Interviewer: The target is the Rap1a immunity protein domain-containing protein from the Burkholderia cepacia complex.

Its sequence: MIAKRLAVGAALLLSSVCSHADITVGTFKKTDHTNFTLLSNIGGIGIGIEWANTALSVRGQPPLFCPPPKLATNAANNISMLETYISAHQSKDDLPIGLILLQAYIETFPCN

The starting minibinder: MSEEEKKRNKKLALEYINELKELSDKSKQKLIEMAKKGEKKEKIAEFLAKYLIKAQELFEKYQKKHNQ

Backbone model:
């Protein structure tokens, strides 16, 4: 009885997580890259990734990537890095774009 | 969508992200300095709350421009 209720509860929680759709590789490929919402979201994701990297450093942990002190442009570089990474790695369409952008940052800006 | 409208939308998004990045870079550098000085968690939270308010105001500014 308790195991059945826990299983139902877990399924409902998983359904809620699944209903919070992220921008996927597939959506990125089929959306016009001059679209205001897409550009703003991709740019914001990149800034969020940089904040996460900073939080690791503040906590005394190794950063995931080591960008140059002056990164020229974020939004345009993010689109270009995504296009290059997706093509070179044949990224699956259902992967979230934030994961892909993080992987592109790690590959583009290795530490040491 | 027309070529002119595509150019406008792209320009607005890039302007927004550039302003947000400038704000974020300054705020991250300040956070690093506060952490190195051993600043109290309450002061760090106040600083981060001020950043979040500024970031939200910036987002709303560009959302209005896009909707015009």
């Amino acid at each position: 009885m308790i195991a059945k209720r826990l299983a139902v509860g877990a399924a409902l929680l998983l359904s809620s997580v699944c209903s919070h759709a992220d921008i996927t590789v597939g959506t990125f490929k089929k959306t016009d890259h001059t679209n205001f919402t897409l550009l703003s979201n991709i740019g914001g994701i990149g800034i969020g990734i940089e904040w996460a990297n900073t939080a690791l450093s503040v906590r005394g942990q190794p950063p995931l990537f080591c960008p140059p002190p002056k990164l020229a442009t974020n939004a345009a570089n993010n689109i270009s890095m995504l296009e290059t990474y997706i093509s070179a790695h044949q990224s699956k369409d259902d992967l979230p774009i934030g994961l892909i952008l993080l992987q592109a940052y790690i590959e583009t800006f290795p530490c040491n | 969508m027309s070529e002119e409208e595509k150019k406008r939308n792209k320009k607005l998004a890039l302007e927004y992200i550039n302003e947000l990045k400038e704000l974020s870079d300054k705020s991250k550098q300040k956070l690093i300095e506060m952490a190195k000085k051993g600043e109290k968690k309450e002061k760090i939270a106040e600083f981060l709350a001020k950043y979040l308010i500024k970031a939200q105001e910036l987002f709303e500014k560009y959302q209005k421009k896009h909707n015009q």

All structures and binding outcomes here are computed rather than measured.

In the binder's first helix, Lys28 forms a salt bridge with target Glu50 and lies against target Trp51 and Thr54. Does Lys28→Trp make a better or a worse binder?

Designer: A worse one, by prediction, with no reliable placement on the target. Losing the positive charge beside Glu50 is a likely cause.

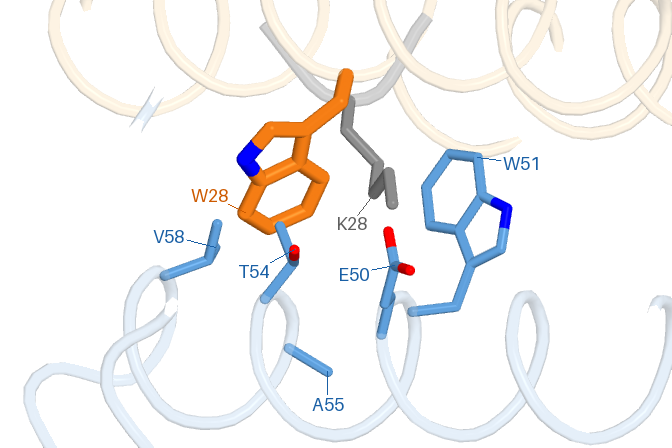
Lys28→Trp overlaid on the earlier pose, with the old side chain gray, the new one orange, and target Glu50, Trp51, Thr54, Ala55 and Val58 blue. Dashes in these pictures mark polar contacts in a single prediction; the text goes by what most predictions agree on, which may be fewer bonds.

Interviewer: A turn along, binder Leu31 grazes target Trp51 and Val58. If we make Leu31→Asn, do we lose affinity?

Designer: Yes, predicted affinity falls, and the binding arrangement becomes uncertain. A polar amide probably suits these hydrophobic neighbors poorly.

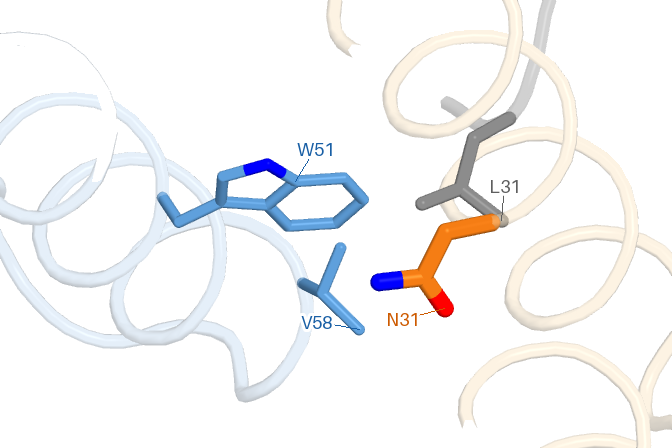
Leu31→Asn beside target Trp51 and Val58.

Interviewer: Back at Lys28, with its bridge to target Glu50, does Lys28→Arg make a better binder?

Designer: Yes, it is predicted to, and this variant becomes the working design. Arginine keeps the bridge, rests against target Glu50, Trp51 and Thr54, and adds a hydrogen bond to Thr54. Its broad guanidinium group seems able to serve both polar partners at once.

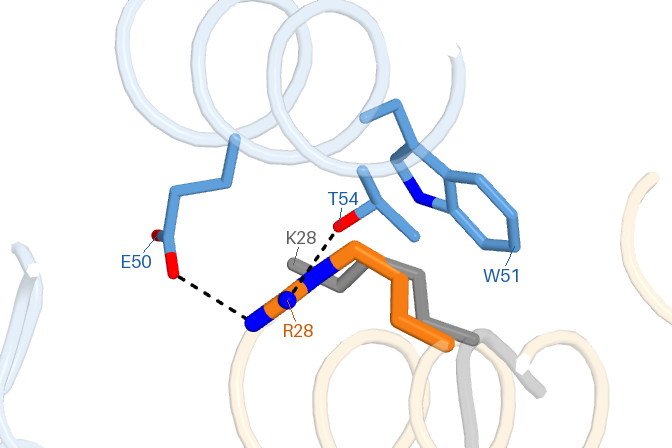
Lys28→Arg with target Glu50, Trp51 and Thr54.

Interviewer: Binder Ala13 touches target Phe36 and Leu39, Leu20 meets target Ile47, and Leu48, in the second helix, meets target Trp51. How does a variant with Ala13→Glu, Leu20→Phe and Leu48→Val bind compared with the working design?

Designer: It is expected to bind far more weakly, and no trustworthy complex emerges. Glutamate may bury a charge among hydrophobic side chains, but either leucine replacement could also spoil the fit.

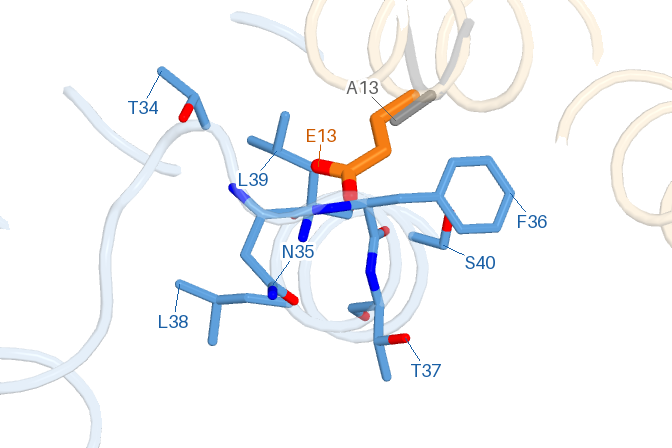
Ala13→Glu overlaid on the earlier pose, near target Phe36, Leu39 and Ser40.

Interviewer: Near the end of the binder's second helix, His66 leans on target Phe36. What happens to binding with His66→Asn?

Designer: It is predicted to go down. Asparagine still touches Phe36, and binder Lys21 gains a hydrogen bond to target Thr73, so the contacts don't explain the loss.

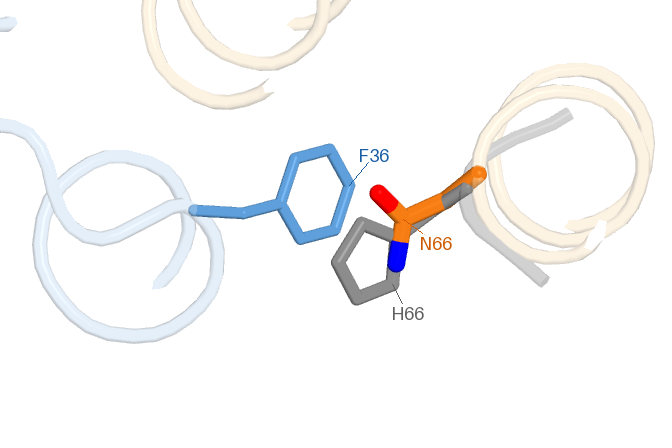
His66→Asn beside target Phe36, with the earlier binder overlaid on the new pose.

Interviewer: In the working design, Ala13 meets target Phe36 and Leu39, Leu31 meets target Trp51 and Val58, and Ile32 meets target Thr54. How do Ala13→Val, Leu31→Phe and Ile32→Ser fare together?

Designer: Far worse in the prediction, which cannot place the binder with confidence. Branched valine may crowd position 13, and serine offers Thr54 less surface, though no substitution can be blamed individually.

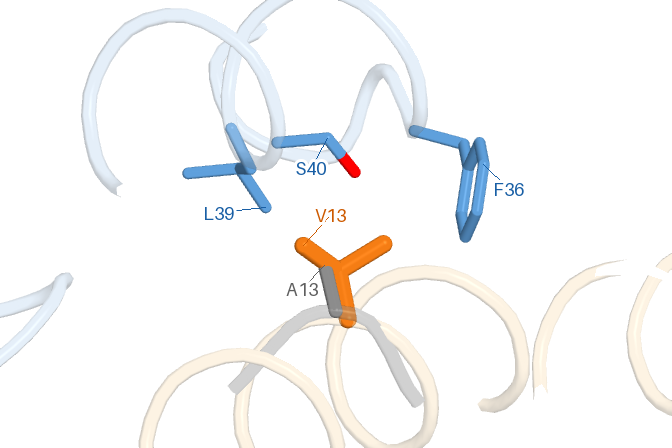
Ala13→Val with target Phe36, Leu39 and Ser40.

Interviewer: Binder Arg28 pairs with target Glu50, hydrogen-bonds to target Thr54 and lies along target Trp51. Is the binder better or worse with Arg28→Glu?

Designer: Much worse, as computed, and without a dependable bound structure. Glutamate presumably repels Glu50. Together with the tryptophan result, this suggests that position 28 needs a positive charge.

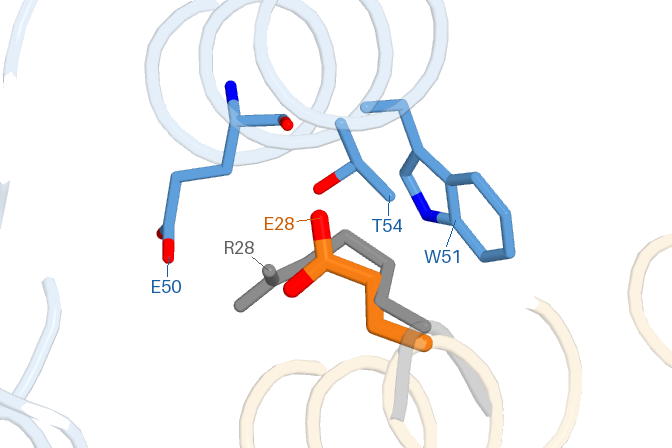
Arg28→Glu overlaid on the earlier pose, with target Glu50, Trp51 and Thr54.

Interviewer: Binder Ile17 covers target Ser40, Gly43 and Ala75, Arg28 holds target Glu50 and Thr54, and binder Tyr51 hydrogen-bonds to target Trp51. Do Ile17→Thr, Arg28→Lys and Tyr51→Met together cost affinity?

Designer: Yes, predicted affinity falls sharply, leaving the new contacts unclear. Lysine already looks weaker than arginine at 28, and a smaller, more polar residue at 17 or the missing tyrosine hydroxyl may add to the loss.

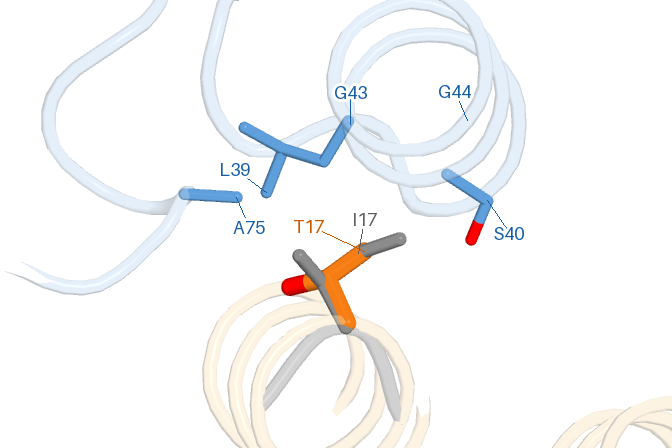
Ile17→Thr overlaid on the earlier pose, near target Ser40, Gly43 and Ala75.

Interviewer: Leu14, in the binder's first helix, only brushes target Ala76. Does Leu14→Tyr improve the binder?

Designer: Yes, in the model it does, so Tyr14 joins Arg28 in the working design. Tyrosine lies against target Leu39, Ala75 and Ala76. Its longer, flat side chain probably covers a hydrophobic patch that leucine hardly reaches.

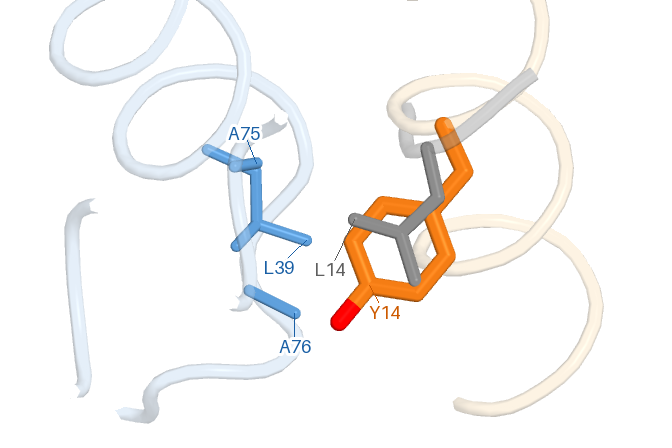
Leu14→Tyr with target Leu39, Ala75 and Ala76.

Interviewer: Binder Ala13 sits against target Phe36 and Leu39, Asn18 skims target Asn74, and His66 also meets Phe36. How does binding compare after Ala13→Trp, Asn18→Arg and His66→Leu?

Designer: It is predicted to be far weaker than the working design's, with no convincing bound arrangement. Tryptophan may be too bulky for the space alanine occupies, but the other substitutions could contribute.

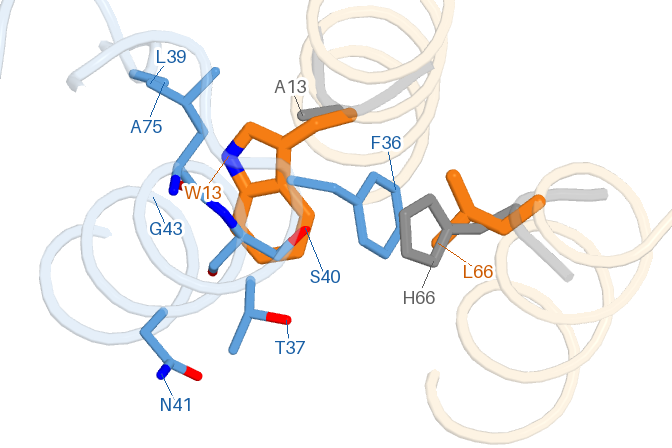
Ala13→Trp and His66→Leu overlaid on the earlier pose, near target Phe36, Leu39 and Ser40.

Interviewer: With Tyr14 in place, binder His66 still contacts target Phe36. What does His66→Asn do to binding now?

Designer: Modelled binding drops again, although the contact survives. Perhaps histidine's ring fits against the phenyl ring better than a small amide does.

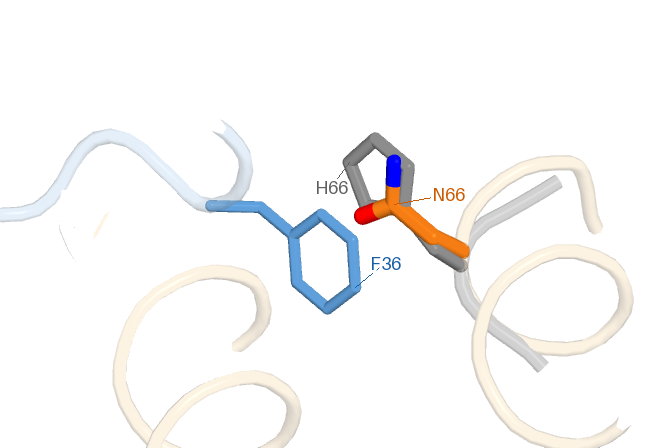
His66→Asn next to target Phe36.

Interviewer: Binder Asn9 and Leu12 both touch target Phe36, while binder Tyr51 hydrogen-bonds to target Trp51. How does the variant with Asn9→Asp, Leu12→Arg and Tyr51→Phe fare?

Designer: It is computed to fare far worse. Asp9 and Arg12 still touch Phe36, and Asp9 hydrogen-bonds to its backbone, but binder His66 loses contact with it. Binder Phe51 stays against Trp51, joined by Leu31, but lacks the hydrogen bond. Those losses, or the new charges around Phe36, may outweigh the gains.

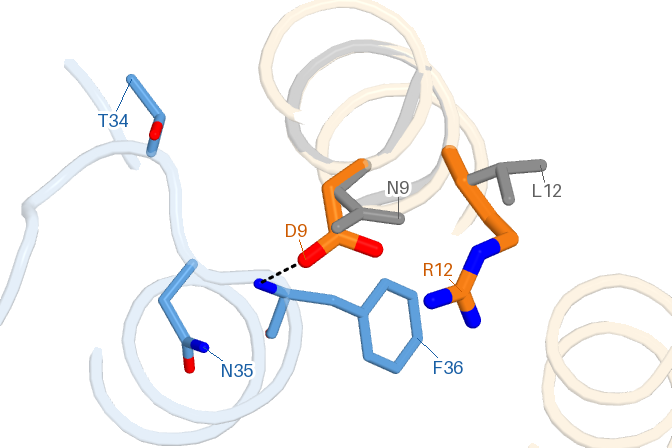
Asn9→Asp and Leu12→Arg with target Thr34, Asn35 and Phe36.

Interviewer: Early in the first helix, binder Lys6 forms a salt bridge with Asp32 in a target loop. Does Lys6→Ala give a better or a worse binder?

Designer: A worse binder is predicted. Alanine makes only glancing contact with target Thr34, and the lost bridge probably accounts for the decline.

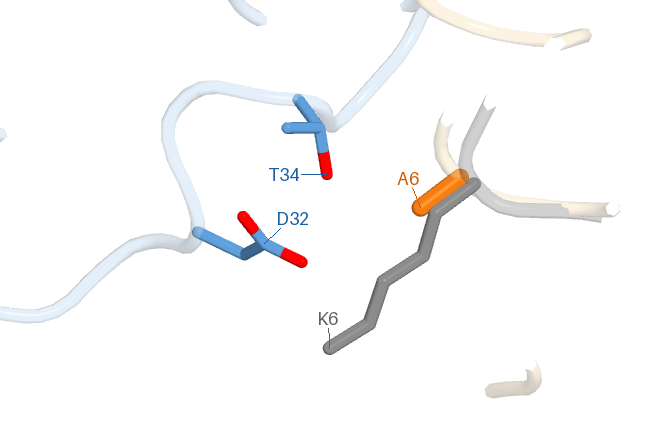
Lys6→Ala with target Asp32 and Thr34.

Interviewer: Binder Lys10 rests on target Thr34 and Leu39. Do we lose affinity with Lys10→Gln?

Designer: No, predicted affinity rises, and Gln10 enters the working design. It touches the same residues, so the contacts offer no explanation. Lysine has no salt bridge to the target here, and a neutral side chain may be easier to bury.

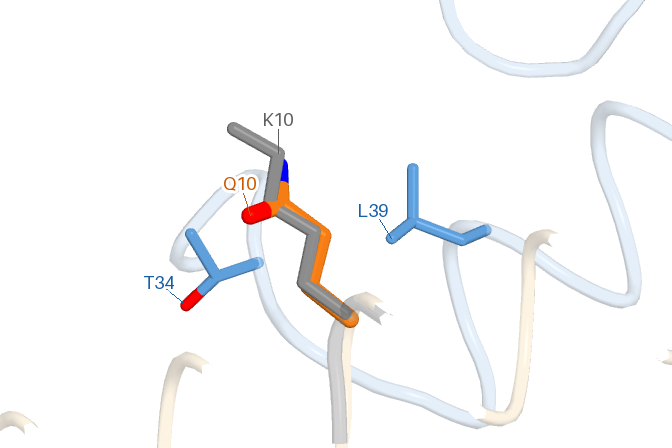
Lys10→Gln with target Thr34 and Leu39.

Interviewer: In this working design, His66 remains against target Phe36. Does His66→Asn make a better binder here?

Designer: No, the prediction is again a worse one, with the Phe36 contact retained. The preference for histidine holds despite the substitutions elsewhere.

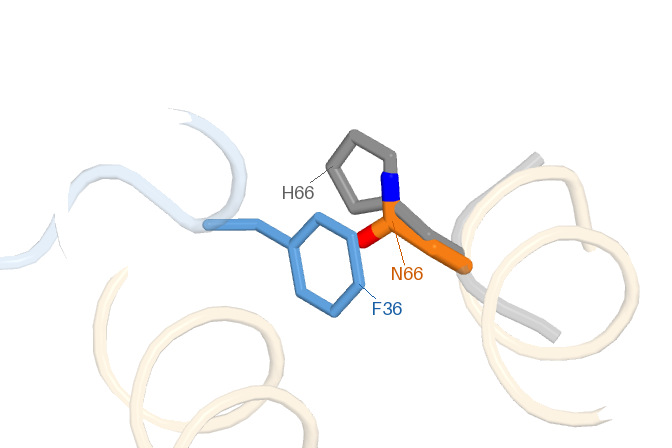
His66→Asn alongside target Phe36.

Interviewer: Binder Ala13 faces target Phe36 and Leu39, Ile17 lies over target Ser40 and Gly43, and Ser24 hydrogen-bonds to target Trp51. How does a variant with Ala13→His, Ile17→Leu and Ser24→Phe bind?

Designer: Far more weakly than the working design, by prediction, and its position on the target is unresolved. Phenylalanine cannot supply serine's hydrogen bond, and extra bulk at 13 or 24 may push the helix away, but these effects cannot be separated.

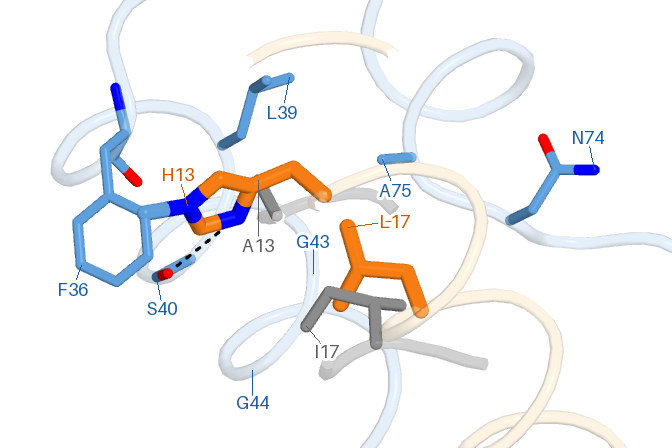
Ala13→His and Ile17→Leu near target Phe36, Leu39, Ser40 and Gly43.

Interviewer: Binder Arg8 has no consistent target contact, Asn18 skims target Asn74, and Leu31 just reaches target Trp51, Thr54 and Val58. What happens to binding with Arg8→Lys, Asn18→Asp and Leu31→Trp?

Designer: It is expected to go up, and all three are kept. Trp31 settles against target Trp51, Thr54, Ala55 and Val58, and binder Ile17 regains contact with target Ala75. Lys8 and Asp18 engage the target no more than their predecessors. The large indole ring covering a hydrophobic patch is a plausible cause, though no variant isolates it. Phenylalanine at 31 belongs to a much poorer variant, where the accompanying substitutions may be responsible.

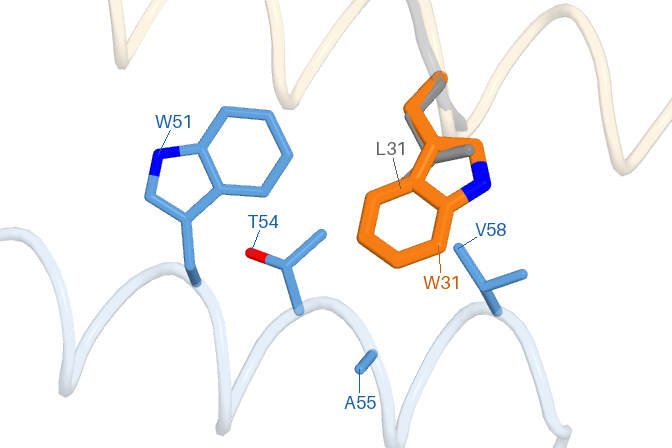
Leu31→Trp with target Trp51, Thr54, Ala55 and Val58.

Interviewer: Which design is best overall?

Designer: That one, which carries Arg8→Lys, Lys10→Gln, Leu14→Tyr, Asn18→Asp, Lys28→Arg and Leu31→Trp. It is predicted to bind far better than the starting design, with a confidently modelled interface.

Its sequence: MSEEEKKKNQKLAYEYIDELKELSDKSRQKWIEMAKKGEKKEKIAEFLAKYLIKAQELFEKYQKKHNQ

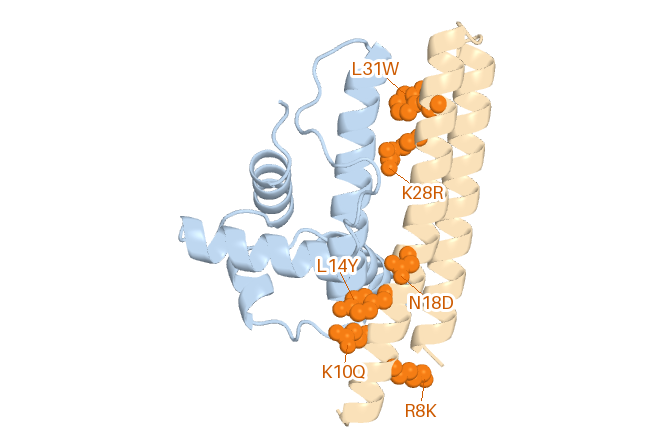
The whole final complex, with the target pale blue, the binder pale orange and the side chains that differ from the start as orange spheres.

Interviewer: What does this target want from a binder?

Designer: The predictions favor a long helix with positive side chains opposite the target's acids: Lys6 for Asp32, and Arg28 for Glu50, which binder Lys21 also bridges. At position 10, neutral glutamine is preferred to lysine.

They also favor large aromatics where leucine falls short: Tyr14 over target Leu39, Ala75 and Ala76, and probably Trp31 over target Trp51 through Val58. Target Phe36 is surrounded by binder Leu12, Ala13 and His66, and target Trp51 is hydrogen-bonded to binder Ser24 and Tyr51. Between them, binder Ile17 and Leu20 supply hydrophobic contact.

The predictions argue against removing the positive charge at 6 or 28, and against asparagine at 31 or 66. Keeping Ala13 small and preserving the hydroxyls at 24 and 51 also looks prudent, although that evidence comes only from combined substitutions.